Reading a minibinder interface on a grass DRBM domain

A tyrosine lies on a strand of the target, a DRBM domain-containing protein from the grass family, Poaceae. A 68-residue minibinder is modelled against that strand and its surroundings. All structures here are computed, and every effect on binding is a judgment from a predicted interface, with nothing measured.

Target: MYKNQLQELAQRSCFNLPAYTCLREGPDHAPRFKASVNFNGELFESPGFFTTLRQAEHAAAEVALDALARRGPSYSLAARILVSRASHHPLWLGLRSSASLCF

Starting binder: PSRLIRAFDRLGAEFRINRDGNVDIYRRRTGRMIMQISDPPAAGPEGLDEYSESHIDTVIRQLREALQ

The predicted pose of the binder on its target:
């Protein structure tokens, strides 16, 4: 599932574990949830509201993984810039070798 | 008190740590839950101090916006 994948990515990258917030709206018998996830200081939001907190969190994780995957092609340029500033080494190295580059 | 707890009080919100370890945040004026913070780094009230600064900043910003 997307939450587990995002967690694994953070661990492989030596980042803090992803952290979630969830906004709740509506009546108690029909609540609606919109989630956000903080991944290495960057925020990704679910696309709208879901009927359960778990669904909203998985949607936020999916948005994060999709956005991070899209950086893959252009990320090599951004990764070179960020590596000169230090801490994004693991994502680039993970593409070249196994996901266990970070202990 | 933690930075997050002080922000809740300043913004007119209250919190409870629920059975799952997640933090429920309520608007004080209405008693309605408006936000939930899940997956704390550590169980119990001490976990509120162990979130990263960027996460705390995000929670405070989202809470401020939700309470407007």
């Amino acid at each position: 599932m997307y939450k587990n994948q995002l967690q694994e990515l953070a661990q492989r990258s030596c980042f803090n574990l992803p952290a979630y917030t969830c906004l709740r709206e509506g009546p108690d018998h029909a609540p609606r949830f919109k989630a956000s996830v903080n991944f290495n200081g960057e925020l990704f939001e679910s696309p709208g509201f879901f009927t359960t907190l778990r669904q909203a969190e998985h949607a936020a994780a999916e948005v994060a993984l999709d956005a991070l995957a899209r950086r893959g092609p252009s990320y090599s340029l951004a990764a070179r810039i960020l590596v000169s500033r230090a801490s994004h080494h693991p994502l680039w190295l993970g593409l070249r070798s196994s996901a266990s580059l970070c202990f | 008190p933690s930075r997050l707890i002080r922000a809740f009080d300043r913004l007119g919100a209250e919190f409870r740590i629920n059975r799952d370890g997640n933090v429920d945040i309520y608007r004080r004026r209405t008693g309605r839950m408006i936000m939930q913070i899940s997956d704390p780094p550590a169980a119990g009230p001490e976990g509120l101090d162990e979130y990263s600064e960027s996460h705390i900043d995000t929670v405070i910003r989202q809470l401020r916006e939700a309470l407007q």

The binder's third strand and adjoining loop pair with the target's backbone at Tyr20, Cys22 and Arg24, while its third helix lies alongside. Mutations are always in the binder. Each variant is made from the best design so far and compared with it, and only improvements are carried forward.

Q: True or false: Met33Gly/Arg61Glu/Gln62Val boosts predicted affinity.

A: False; predicted affinity falls sharply, and the binder cannot be placed reliably, so new contacts are unknown. Glycine removes the side chain resting on target Arg24, and valine cannot make Gln62's hydrogen bonds to target Thr21 and Ser36. Position 61, which only grazes target Leu43, reverses charge.

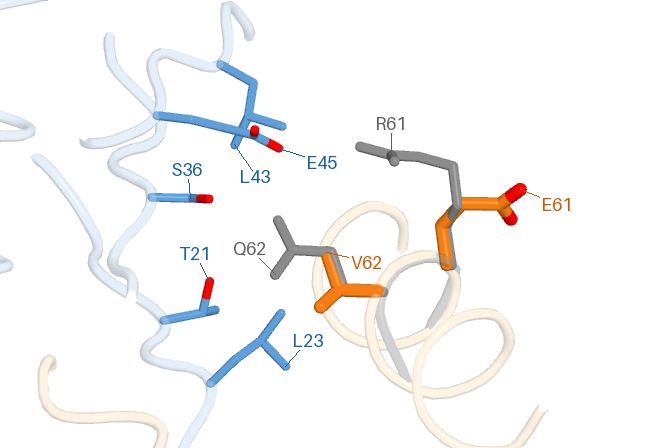
Gln62Val and Arg61Glu are overlaid on the earlier pose near target Thr21, Ser36 and Leu43, with old side chains gray, new ones orange and target residues blue. These views use one predicted model apiece and draw its polar contacts as dashes; the text follows the consensus of the predictions, so the two can differ.

Q: Is the modelled effect of Met33Phe/Met35His/Ala66Gly on affinity enhancing, neutral or detrimental?

A: Strongly detrimental, with no dependable pose. The flexible methionines lie against target Arg24 and Leu23, where rigid rings may fit less easily. Glycine at 66, just within reach of target Leu23, could also loosen the helix.

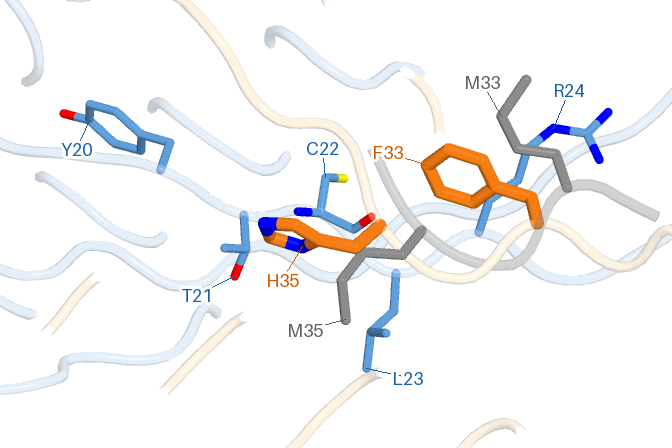
Met35His and Met33Phe are overlaid on the earlier pose beside target Leu23 and Arg24.

Q: Would Met35Glu/His55Leu/Arg61Met be a predicted gain or loss for binding?

A: A large loss, and the placement becomes uncertain. Glutamate brings a charge to the greasy contact with target Leu23, while leucine replaces the ring against target Ala19. Arg61 has little contact to lose.

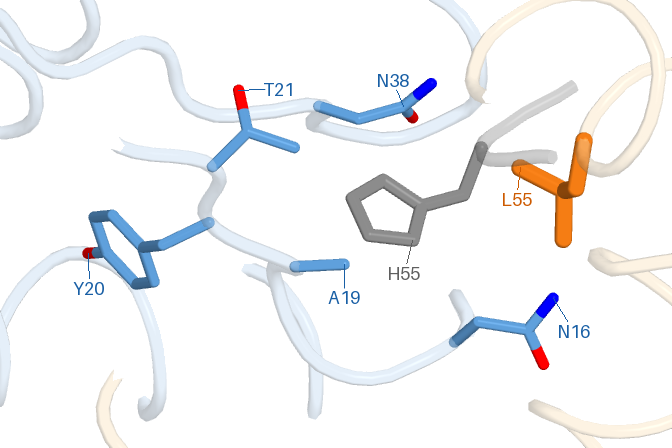
His55Leu is overlaid on the earlier pose near target Ala19, Tyr20 and Thr21.

Q: Could you assess whether Ile34Glu/Met35Phe/Arg61Glu makes a better or worse binder in the prediction?

A: A far worse one, without a trustworthy pose. Ile34 pairs with target Arg24 through its backbone. Glutamate might seem a natural partner for arginine, but it favors strands less than isoleucine does. Phe35 also adds bulk by target Leu23.

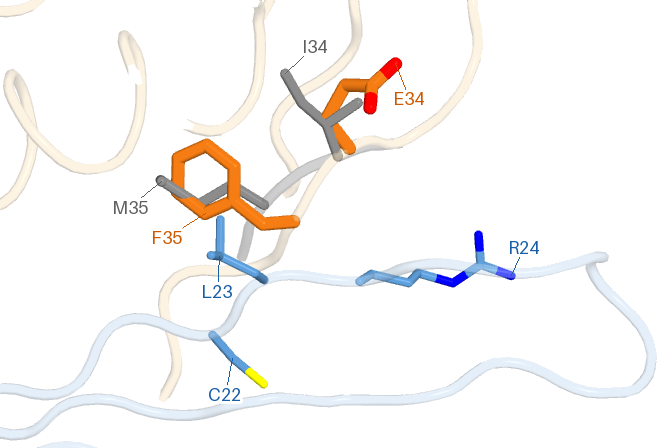
Ile34Glu and Met35Phe are overlaid on the earlier pose along target Cys22, Leu23 and Arg24.

Q: Does Met33Ile/Ile37Ala/Gln62Asn improve predicted recognition of the target?

A: No, it worsens greatly, leaving the arrangement unresolved. Asparagine keeps Gln62's amide but is one carbon shorter, perhaps too short to reach target Thr21 and Ser36. The other mutations put a branched side chain against target Arg24 and trim a strand residue that brushes target Tyr20.

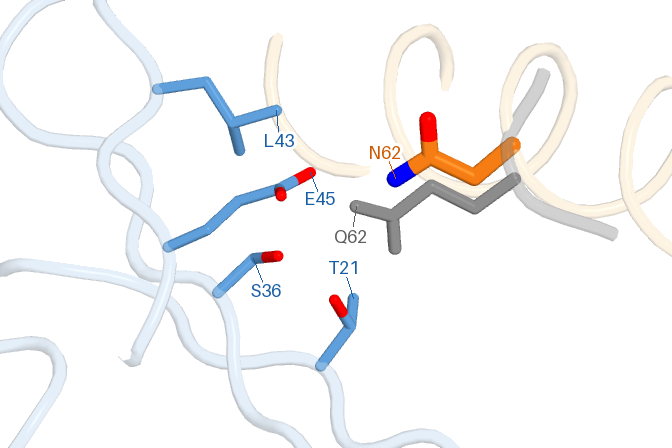
Gln62Asn is overlaid on the earlier pose near target Thr21 and Ser36.

Q: Does Met35Phe/Pro41Ala/Thr58Ser make the modelled association less stable?

A: Yes, much less, and no convincing complex emerges. Serine lacks the methyl group that probably helps Thr58 rest on target Leu43. Phenylalanine again replaces the methionine on target Leu23, while Pro41 has no lasting contact but may stiffen its loop.

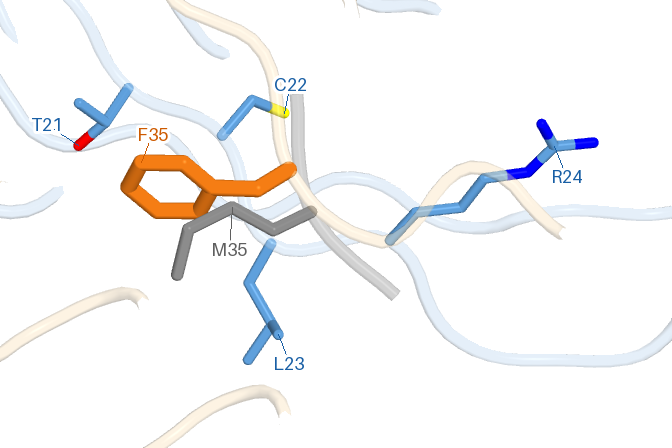
Met35Phe is shown with target Thr21, Cys22, Leu23 and Arg24.

Q: True or false: Arg32Asn/Ser54Ala/Gln62Val raises predicted affinity.

A: False; it drops steeply, with the pose in doubt. Three polar contacts are at stake: Arg32's salt bridge to target Asp28, Ser54's hydrogen bond to target Asn38, and Gln62's bonds to target Thr21 and Ser36. Asparagine has no charge, and the other replacements have nonpolar side chains.

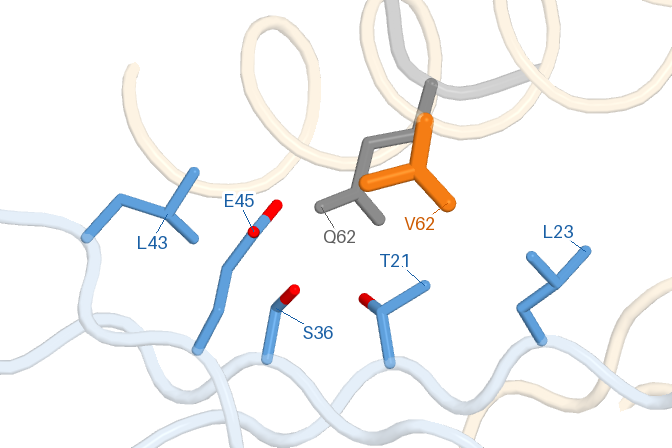
Gln62Val is shown near target Thr21, Leu23 and Ser36.

Q: How would you classify Arg32Asp/Met33Gln/Ser54Leu for predicted affinity: enhancing, neutral or detrimental?

A: Heavily detrimental, with no settled placement. Aspartate removes a positive charge near target Arg24 but may repel target Asp28. Glutamine makes the contact with target Arg24 more polar, and leucine cannot hydrogen-bond to target Asn38.

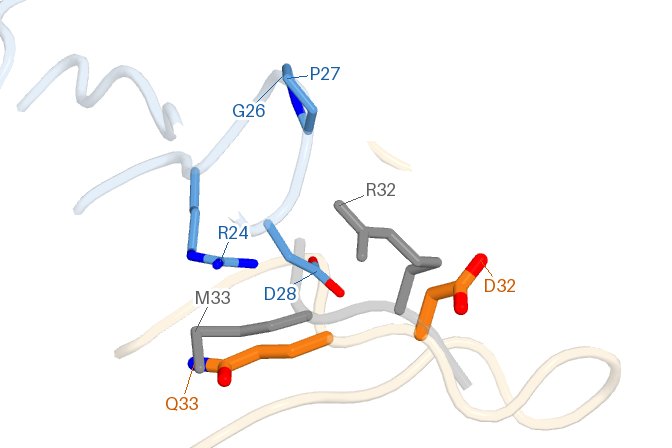
Arg32Asp and Met33Gln are shown near target Arg24, Gly26 and Asp28.

Q: Is Arg32Lys/Ser38His/Asp39Met expected to be a gain or a loss for binding?

A: A major loss, and the binder's position is unclear. Methionine cannot form Asp39's salt bridge with target Lys3, and histidine may crowd the spot where Ser38 bonds to target Glu57. Lysine at least preserves the charge at 32.

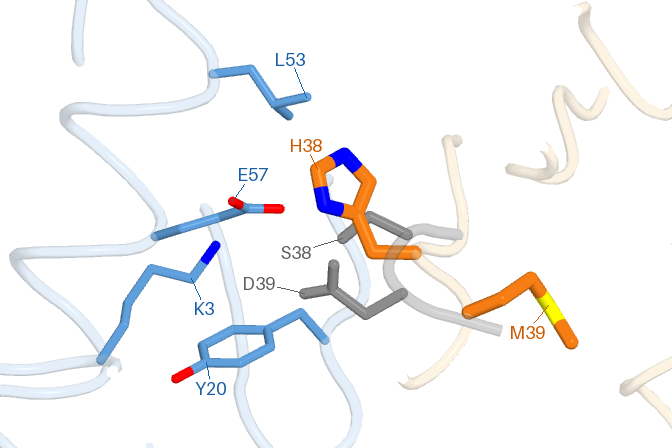
Ser38His and Asp39Met are shown with target Lys3, Tyr20 and Glu57.

Q: Could you judge whether Arg32Lys/Ser54Asn/His55Tyr yields a better or worse predicted binder?

A: Much worse, with no reliable fit. Each replacement keeps something: the charge near target Asp28, a polar group near target Asn38, a ring near target Ala19. Altered sizes and shapes may matter, but the contacts single out no cause.

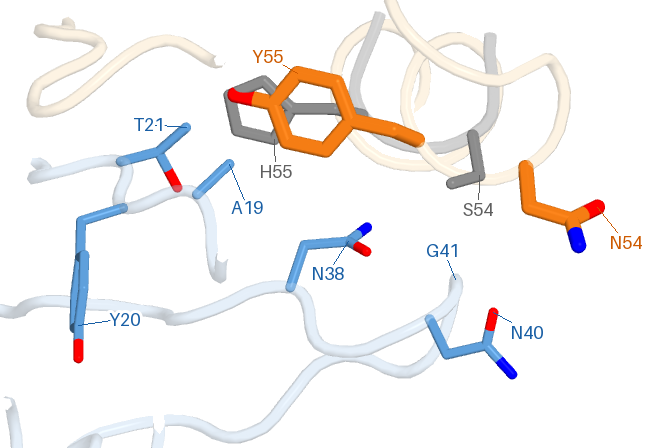
His55Tyr and Ser54Asn are shown near target Ala19, Thr21 and Asn38.

Q: Does Arg32Leu/Arg61Trp/Ala66Gly confer better recognition in the model?

A: No, modelled recognition is far poorer and the pose indeterminate. Leucine lacks the charged tip with which arginine can engage target Asp28 and the backbone of target Gly26. The helix meanwhile takes a bulky tryptophan near target Leu43 and a flexible glycine.

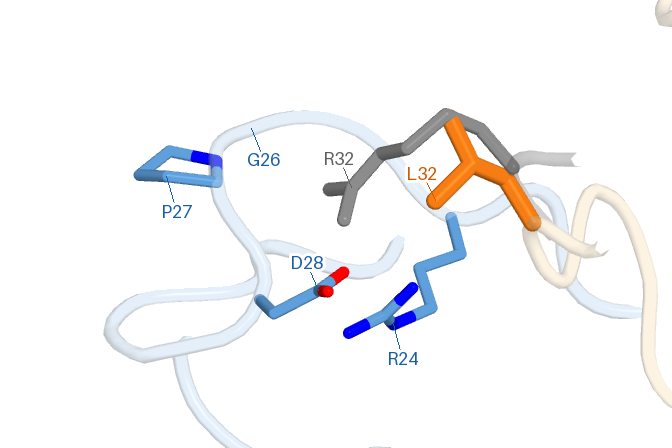
Arg32Leu is shown beside target Arg24, Gly26, Pro27 and Asp28.

Q: Does Met33Leu/Gln36Glu/Ala66Phe destabilize the predicted association?

A: Yes, plainly, though less severely than the earlier variants; the pose is still uncertain. Gln36 pairs with target Cys22's backbone and leans on target Leu53, where a charge may be unwelcome. Leucine stays hydrophobic against target Arg24, and phenylalanine adds bulk near target Leu23.

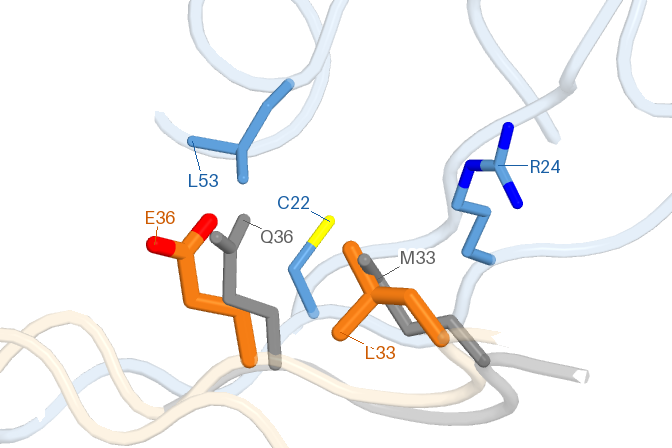
Gln36Glu and Met33Leu are shown with target Cys22, Arg24 and Leu53.

Q: True or false: Arg32Ser/Ile34Met/Ile37Thr increases computed affinity.

A: False; it declines sharply, and no firm pose is found. Serine cannot form the salt bridge to target Asp28. Replacing both isoleucines may also unsettle the strand that pairs with target Arg24.

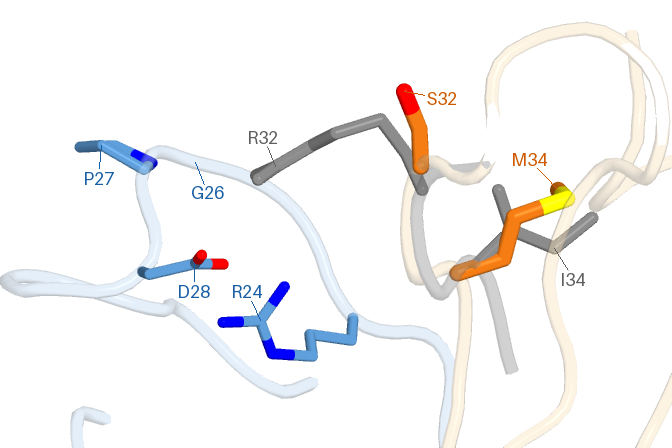
Arg32Ser and Ile34Met are overlaid on the earlier pose near target Arg24 and Asp28.

Q: For predicted affinity, is Ile34Leu/Ser52Arg/Val59Thr enhancing, neutral or detrimental?

A: Very detrimental, with the placement unresolved. The old contacts explain little: Ile34 binds target Arg24 through backbone atoms that leucine shares, while Ser52 and Val59 only skim target Asn16 and Thr21.

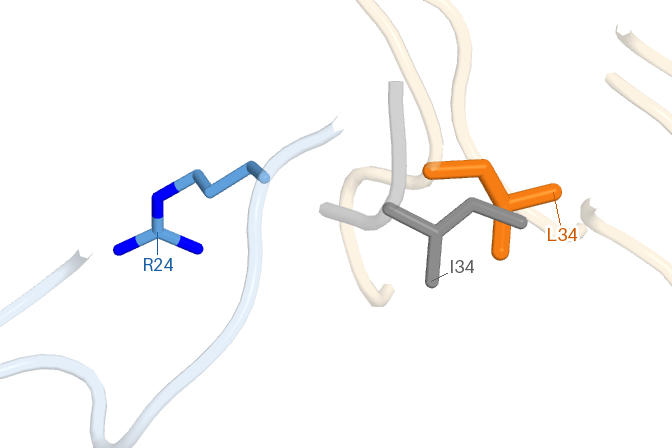
Ile34Leu is shown beside target Arg24.

Q: Would Arg32Gln/Ser38Tyr/His55Leu bring a gain or a loss in modelled binding?

A: A steep loss, without a credible pose. Tyrosine may be too large where Ser38 meets target Tyr20 and Glu57. The variant also gives up the charge facing target Asp28 and the ring on target Ala19.

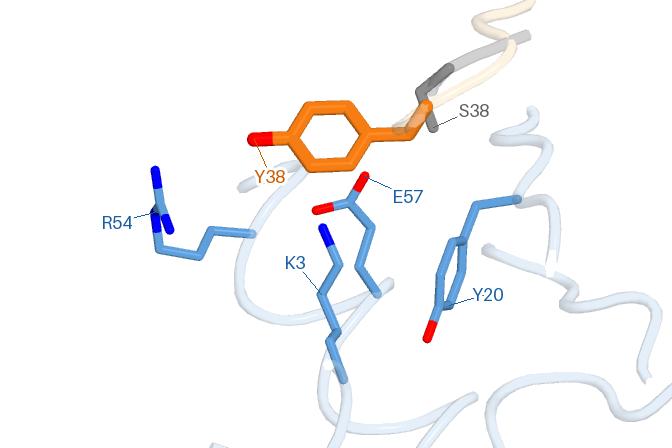
Ser38Tyr is shown among target Lys3, Tyr20, Arg54 and Glu57.

Q: Could you assess whether Thr30Ser/Gly44Ser/His55Phe makes a better or worse binder in the prediction?

A: A far better one, and it becomes the best design so far. His55 rested only on target Ala19, whereas Phe55 lies against target Ala19, Tyr20, Thr21 and Asn38. The backbone bond to target Tyr20 passes from binder Ser38 to Asp39, which also nestles against that tyrosine, and binder Pro40 now meets target Ala19.

A flat, nonpolar ring plausibly covers this patch better than polar histidine. Neither new serine touches the target steadily, but they could reshape their loops, so phenylalanine's role is not isolated.

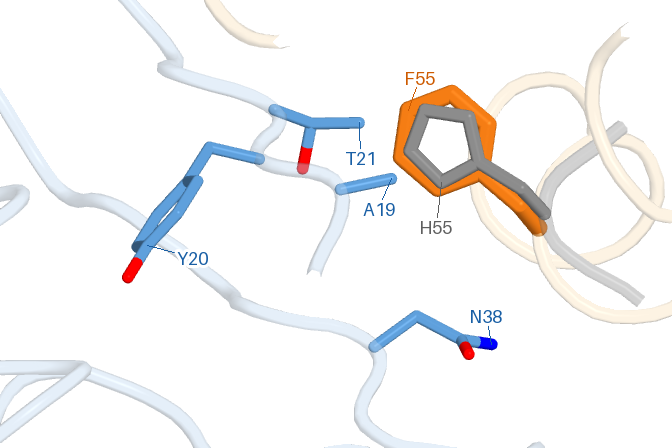
His55Phe is shown with target Ala19, Tyr20, Thr21 and Asn38.

Q: Does Glu14Arg/Pro45Glu/Glu65Asp improve predicted recognition?

A: Yes, clearly, and these mutations join the previous three in the best design so far. None of the positions has a lasting target contact before or after, so the contacts do not explain the gain. An effect on the binder's own fold is possible.

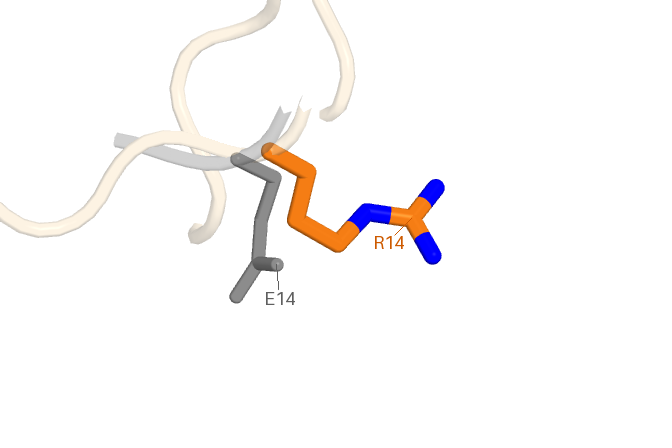
Glu14Arg is shown, with no target residue close enough to draw.

Q: Does Asp39Glu/Phe55Trp/Val59Ser make the computed association less stable?

A: Yes, far less, and the pose is no longer dependable. Glutamate lengthens a side chain that sits between attractive target Lys3 and like-charged target Glu57. Tryptophan may overfill Phe55's patch, and serine shrinks a marginal contact with target Thr21.

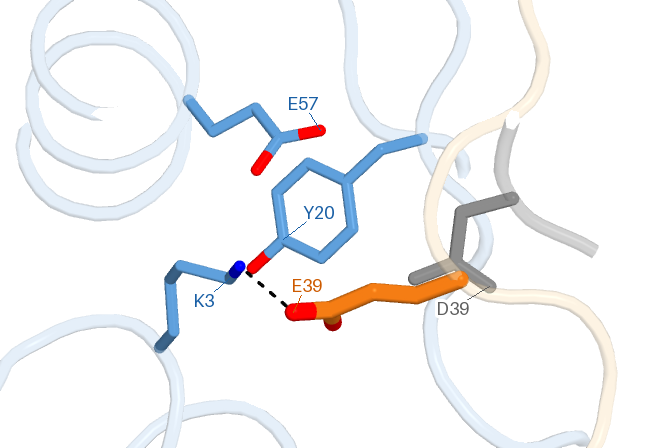
Asp39Glu is shown with target Lys3, Tyr20 and Glu57.

Q: True or false: Ile34Thr/Gln36Tyr/Phe55Leu boosts predicted affinity.

A: False; it falls a long way, with no secure placement. Leucine may not match the ring's coverage from target Ala19 to Asn38. Both residues pairing with target Arg24 and Cys22 also change, and tyrosine could crowd target Leu53.

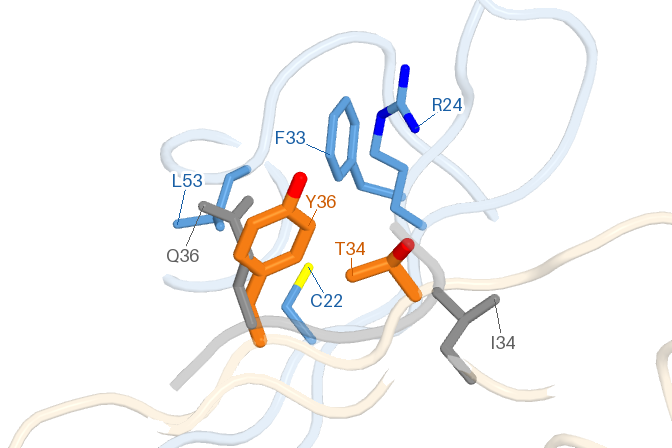
Gln36Tyr and Ile34Thr are shown near target Cys22, Arg24 and Leu53.

The best design overall carries Glu14Arg/Thr30Ser/Gly44Ser/Pro45Glu/His55Phe/Glu65Asp. It is predicted to bind far better than the start, with a confidently modelled interface.

Final binder: PSRLIRAFDRLGARFRINRDGNVDIYRRRSGRMIMQISDPPAASEEGLDEYSESFIDTVIRQLRDALQ

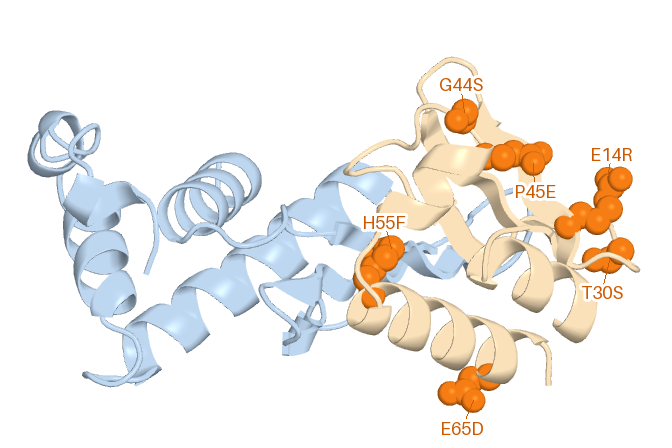
The final complex shows the target in pale blue and the binder in pale orange, with side chains that differ from the start as orange spheres.

The predictions favor a binder that pairs with the target's strand: Ile34 with target Arg24, Gln36 with target Cys22, and Asp39 with target Tyr20. They favor flexible, hydrophobic methionines at 33 and 35 against target Arg24 and Leu23, with Gln36 on target Leu53 and Pro40 on target Ala19. In the loop, small Ser38 bonds to target Glu57 and short, acidic Asp39 meets target Lys3.

On the helix, they favor phenylalanine at 55, a small hydroxyl at 54 for target Asn38, threonine at 58 on target Leu43, and a long amide at 62 for target Thr21 and Ser36. Arg32 is retained, although its starting contacts are not a steady part of the final interface.

The predictions argue against charges on the hydrophobic contacts, bulk at 38, and shortening the side chain at 62 or making it nonpolar. Leucine, tyrosine and tryptophan at 55 appear only in poorer variants. Because every variant combines three mutations, these preferences remain inferences about individual positions.